How do you get a protein to hold on to a surface that is both greasy and charged? Our target is methylglyoxal synthase, and at this site leucine and methionine side chains lie among lysines, an arginine and acidic residues. A binder has to cover the nonpolar groups without stripping water from polar ones and leaving them unpaired.

The target sequence is: MKKHTLIAIIAHDNKKADMIQFLIKNGIVLQHDKIKLIATGILGRNAEKSGFKVKKMLPCLMGGDAQIASKVAQGKINVVFMFTDPLVTNAHEVDIKMLVRICDVHNVPLATNEATAQLFLNAIVQRL

We start from a helical minibinder of 89 residues: DDEEEIFEEFFLDFLIRIEEGEDPEEVLEKLAERFYDKYKGEEDIEDILLEAVEAALELLLDNGYDEEEAKALLIAFHDAFQDIADEHQ

The predicted pose of the binder on its target:
């Protein structure tokens, strides 16, 4: 029985296109049988339209980031890609501080930009 | 129109049952089962669910829940739905 790698994807509204472009750029790897994707609802819908199989949570505005944080705390998520706009301070967007803290407490890798996510994904590929 | 029907069917019933003293967690689980049973043949069930949740947020705010309370209830409903859907896979 082989383990899968569950990757959570989250993005501020103006970074969702960047996330989708990142997924497409790495499409062969991210559609591998041992890679599973989970996403906040709007981002997940966009990823499905681009051909990815994604388990969708609620949109971030409705608490999808809290759902991801809970799954991190339960040990169900192996890595989080959270593309954030540093200029966003709206309380209704992704709760960055909560997600950083939860990932740190539970020792889950967190990438807040594409360059870091690419490095993490390259490492994941080496272990497939 | 479809959003109003979904809203009325599932979340007005929630408010009535809570007013009658039922346990919110048990009510949410029952509503998630009804939602799944009603829409389980629809390919867009996840989008229908999101529409229902969006409509329910306004209802909860109008009935005295603050934003954090309302989101917590809707998260619980959505999680219950996903557990039920996973069990039928």

All the structures here are computed, so read every effect on binding as a prediction rather than a measurement. In each round, changes are made to the best binder so far, which I call the template. At the outset, its helices 3 and 4 face the target.

## Round 1: L50D/D79N

In the binder, L50 on helix 3 rests against the target's L58 and P59, while D79 on helix 4 hydrogen-bonds to target Q67. With both changed, the modelled interface deteriorates, and we keep the starting design. The variant has no reliable placement on the target. Putting a charge against nonpolar side chains is the likelier cause, though the changes are not separated.

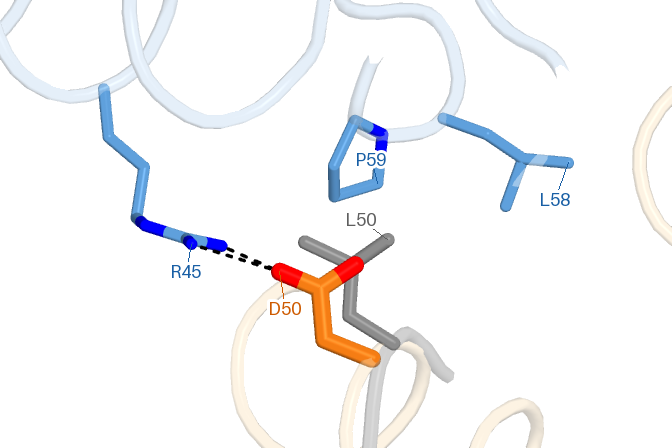
L50D beside target R45, L58 and P59, with the old side chain gray, the new one orange and target residues blue. These views use one predicted model apiece and draw its polar contacts as dashes; only those that persist from model to model count as bonds in the text.

## Round 2: E54F/H78D/Q82L

The binder's E54 has no regular partner. Its H78 lies against target M57 and L58 and hydrogen-bonds to Q67, and its Q82 meets target K55 and the backbone of K56. This combination is predicted to be deleterious, so the template stays. The model cannot settle on a bound arrangement, plausibly because aspartate lacks the histidine ring's ability to pack as well as hydrogen-bond.

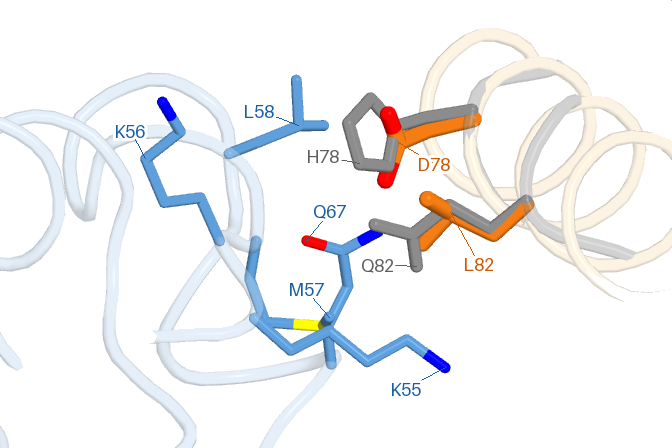
H78D/Q82L laid onto the earlier design's pose, with target K55, K56, M57, L58 and Q67.

## Round 3: F10L/L57F

F10, on binder helix 1, makes no lasting contact, whereas L57 on helix 3 touches target M62. We get a predicted gain, and a new template. L10 remains out of contact, and F57 still meets M62. An aromatic face may suit the polarizable methionine better, but position 10 could contribute too.

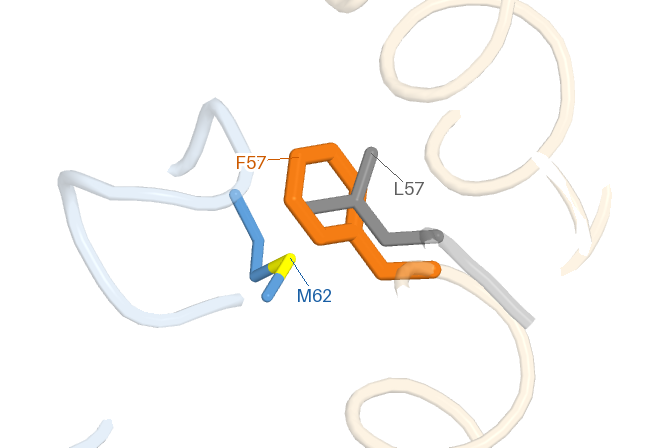
L57F next to target M62.

## Round 4: A55V/L60M/E67L

A55 and L60, on binder helix 3, do not engage the target, and E67 on helix 4 only grazes target H92. The modelled interface improves, and all three changes carry forward.

L67 now brushes target L61, while V55 and M60 stay clear. Elsewhere, binder F57 reaches target L61 and binder L74 reaches target M62, although binder K71 loses its hydrogen bond to the L61 backbone. Perhaps the helices settle more snugly around this nonpolar patch.

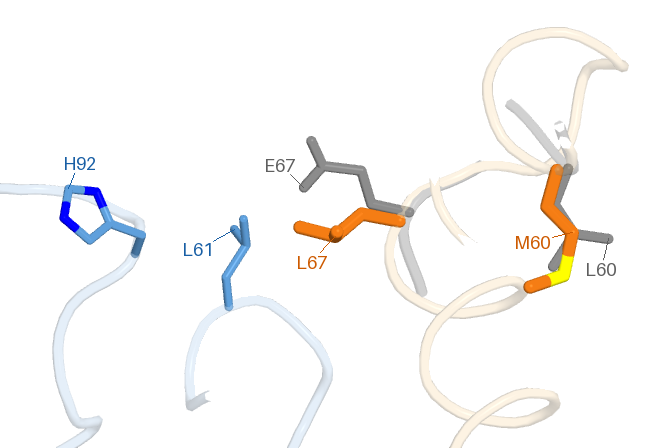
E67L/L60M with target L61 and H92.

## Round 5: V53A/K71R

Binder V53, on helix 3, sits against target L58, and binder K71, on helix 4, against target M62. The variant is more likely to bind, by the model, and becomes the template.

A53 only skims target L58 and M62. R71 keeps the M62 contact, hydrogen-bonds to the target backbone at C60 and L61, and forms a salt bridge with D65. Binder Q82 loses its backbone hydrogen bond. Arginine's broad guanidinium group can serve several acceptors at once, which probably outweighs what is lost.

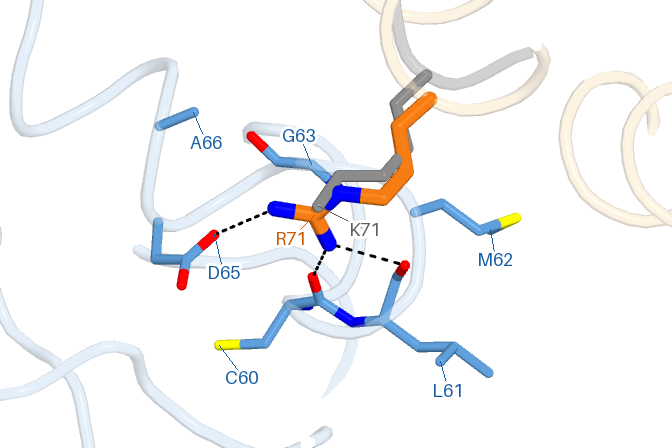
K71R among target C60, L61, M62, G63, D65 and A66.

## Round 6: L12N/F14V

Both residues belong to binder helix 1, and neither has a steady target partner. The pair is predicted to be beneficial, and we keep it. N12 and V14 are also out of contact, so the interface offers no explanation.

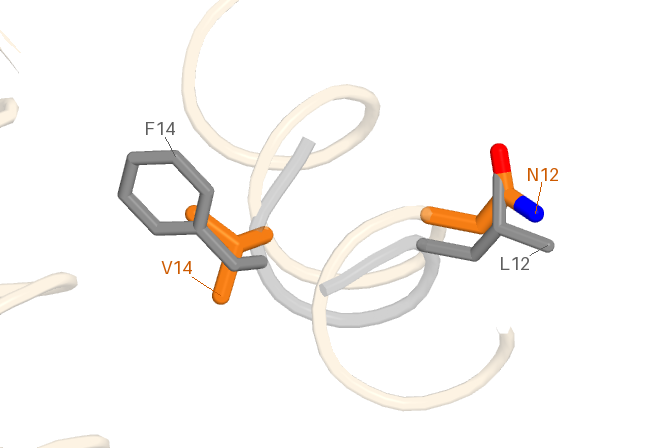
L12N/F14V, with no target residue near enough to draw.

## Round 7: R71L/L74Y

On helix 4, R71 holds the target's C60 and L61 backbone and D65, and lies along M62 and G63. Binder L74 also touches M62. The result is a large predicted loss, and the template stands. No dependable complex emerges. Leucine cannot replace arginine's polar bonds, and tyrosine may crowd the methionine.

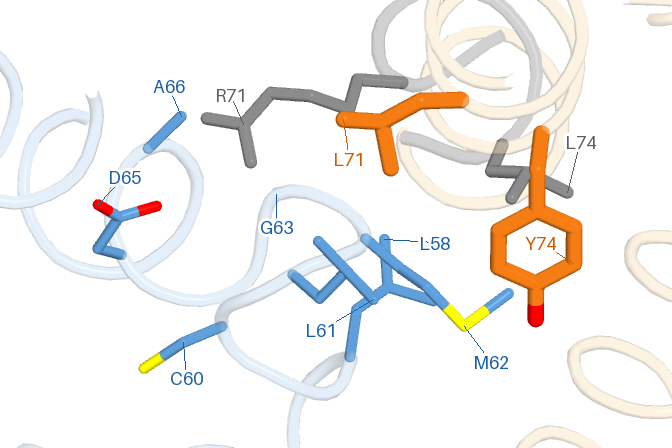
R71L/L74Y with target residues including C60, L61, M62 and D65.

## Round 8: F57L/D79R

Binder F57 covers target L61 and M62, and binder D79 hydrogen-bonds to target Q67. Here the modelled interface deteriorates sharply, so neither change is kept. We have no trustworthy pose to inspect. The starting design did dock with leucine at 57, which casts suspicion on R79, a long, positive side chain that the target's K71 might repel. Losing the ring may add to the cost.

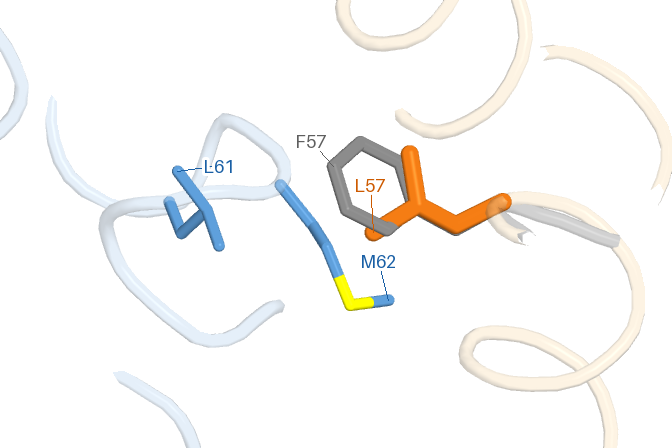
F57L laid onto the earlier design's pose, beside target L61 and M62.

## Round 9: R71L/Q82K

Binder R71, with its bonds to the target backbone and D65, now changes alongside Q82, which lightly touches target K55, K56 and M57. By the model, this variant is far less likely to bind, and we set it aside. Its position on the target is uncertain. R71L is common to two large losses, which points to the arginine, although K82 also brings positive charge toward target lysines.

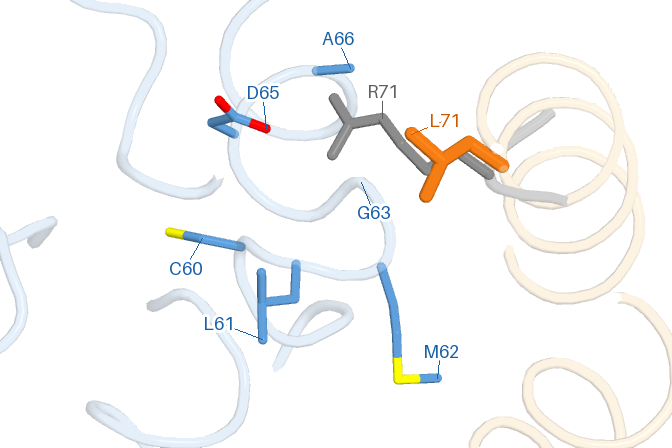
R71L among target C60, L61, M62, G63, D65 and A66.

## Round 10: E54Q/D79N

Two binder acids become amides: E54, which by now leans on target M62, and D79, the partner of target Q67. The pair is predicted to be neutral, leaving the template as it is.

Q54 has only a glancing contact with M62, N79 keeps the hydrogen bond, and binder Q82 settles against target M57. Position 79 apparently needs no negative charge, which strengthens the case against L50D in round 1.

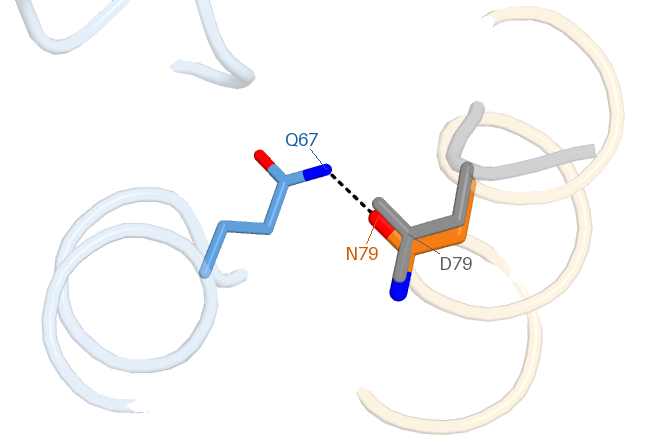
D79N beside target Q67.

## Round 11: E22A/I75V/Q82N

E22 sits in a binder loop, out of contact. On helix 4, I75 fits against target G63 and Q67, and Q82 skirts target K55 through M57. Predicted binding is about the same, and the changes are not adopted.

V75 keeps the isoleucine's partners, suggesting that a smaller branched side chain suffices, and N82 hydrogen-bonds to target K55. That lysine swaps its salt bridge from binder D86 to binder E46, possibly an even trade.

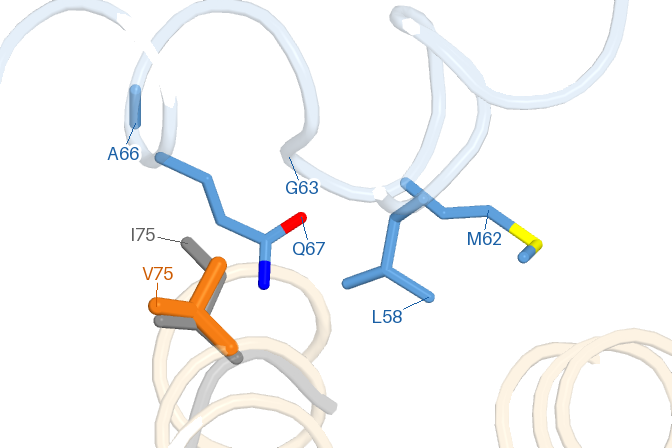
I75V with target L58, M62, G63, A66 and Q67.

## Round 12: L59I/A72G

These binder residues lie on helices 3 and 4, yet neither consistently meets the target. The model shows neither gain nor loss, so the template holds. I59 and G72 find no partners either, and the fold seems to tolerate them.

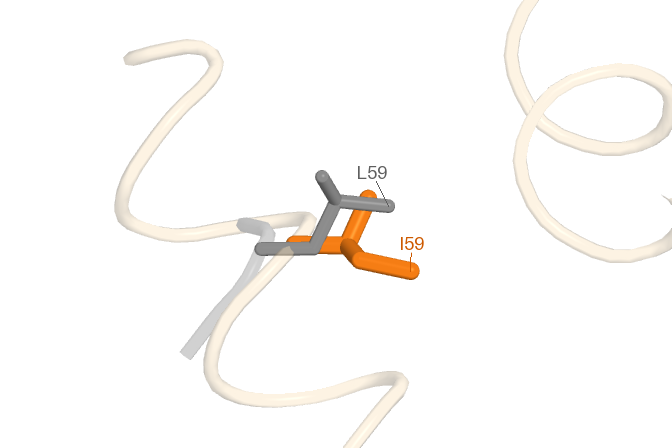
L59I, with no target residue close enough to show.

## Round 13: E51D/A52S

E51 and A52 are neighbours on binder helix 3, both without a stable target contact. Changing them brings a predicted gain, and this becomes our template.

D51 forms a salt bridge with target R45, while S52 stays unengaged. That arginine also gains a hydrogen bond to the backbone of binder D47 and packing from binder L50. The shorter acid may hold R45 closer to the helix.

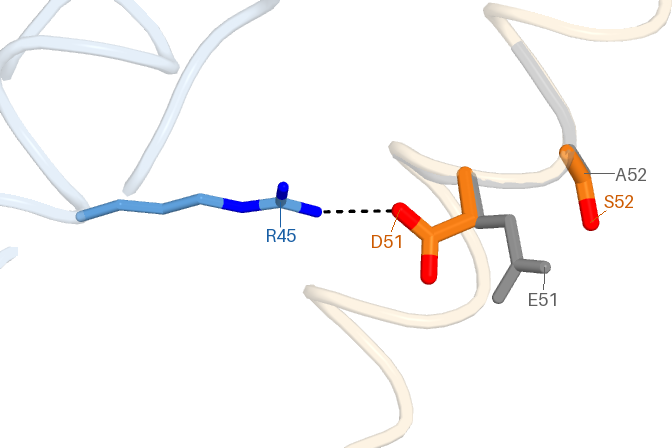
E51D/A52S beside target R45.

## Round 14: E8Q/L31V

E8 on binder helix 1 and L31 on helix 2 lie outside the interface. The changes are predicted to be deleterious, and we drop them. Neither new residue engages the target, so contacts do not account for this result.

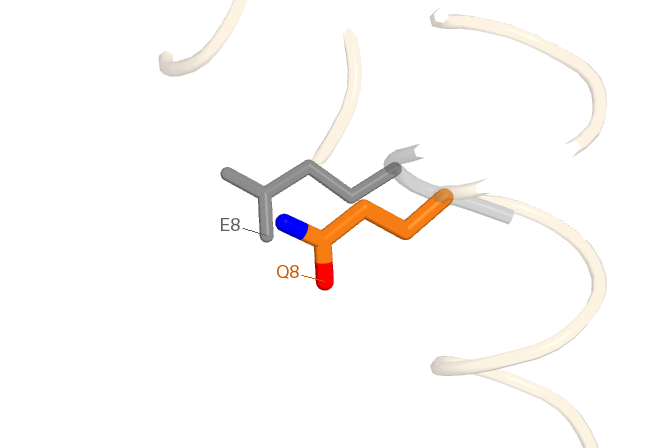
E8Q, with no target residue within drawing range.

## Round 15: E20N/Q82N

E20 on binder helix 1 has no target partner, while binder Q82 now rests on target M57. The modelled interface is no better or worse, and we stay with the template. As in round 11, N82 hydrogen-bonds to target K55, which also pairs with binder E46. These polar contacts may offset the lost packing.

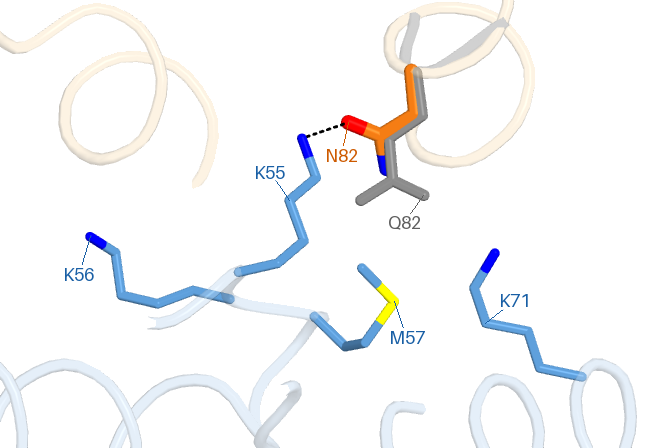
Q82N with target K55, K56, M57 and K71.

## Round 16: E46G/D79E

E46, on binder helix 3, sits near the like charge of target E48, and binder D79 hydrogen-bonds to target Q67. The predicted effect is neutral, so the template is unchanged.

G46 just reaches target K56. E79 keeps the Q67 bond and adds a salt bridge to the target's K71. Both moves look helpful, but exposed salt bridges are often worth little, and glycine may weaken the helix.

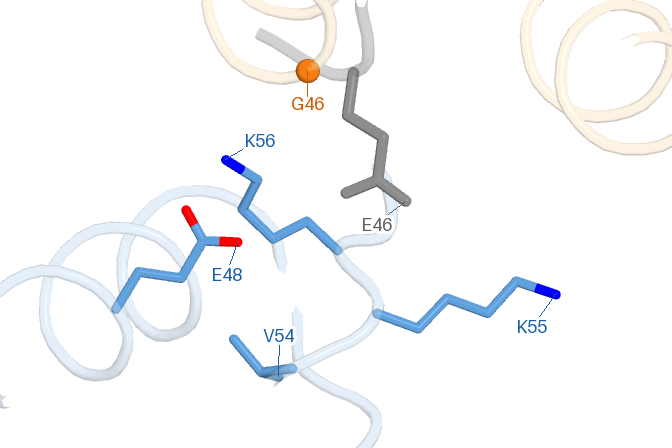
E46G near target E48, V54, K55 and K56.

## What this target asks of a binder

The best design comes from round 13, and by the model it is far more likely to bind than the start. It carries F10L/L12N/F14V/E51D/A52S/V53A/A55V/L57F/L60M/E67L/K71R.

Its sequence is: DDEEEIFEELFNDVLIRIEEGEDPEEVLEKLAERFYDKYKGEEDIEDILLDSAEVAFELMLDNGYDLEEARALLIAFHDAFQDIADEHQ

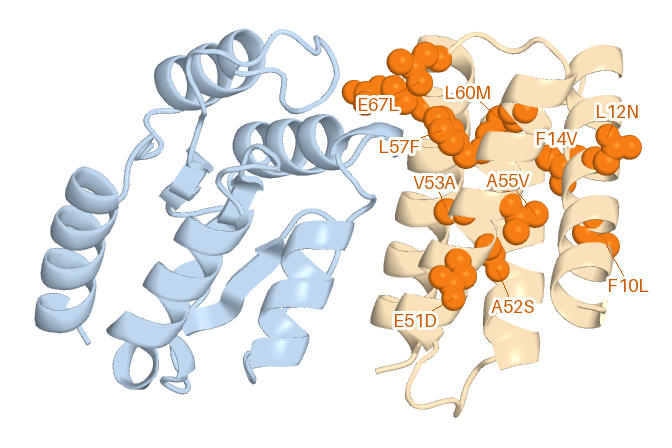
The final complex, with the target pale blue, the binder pale orange and side chains that differ from the start as orange spheres.

The predictions favor a nonpolar centre on binder helices 3 and 4: leucine at 50 against target L58, an aromatic ring at 57 over target L61 and M62, leucine at 74 on M62, and isoleucine or valine at 75 against target G63 and Q67.

Around that centre, they favor arginine at binder position 71 for the target backbone and D65, and aspartates at 47 and 51 for target R45. Histidine at 78 packs against target M57 and L58 while bonding to Q67, and an acid or amide at 79 gives Q67 another partner. Position 82 accepts glutamine or asparagine.

The models disfavor variants with aspartate at binder position 50 or 78, leucine at 71, tyrosine at 74, arginine at 79, or leucine or lysine at 82. Each of those came with other changes, so treat them as suspects. And keep an eye on the rest of the binder, because changes outside the interface can move predicted binding in either direction.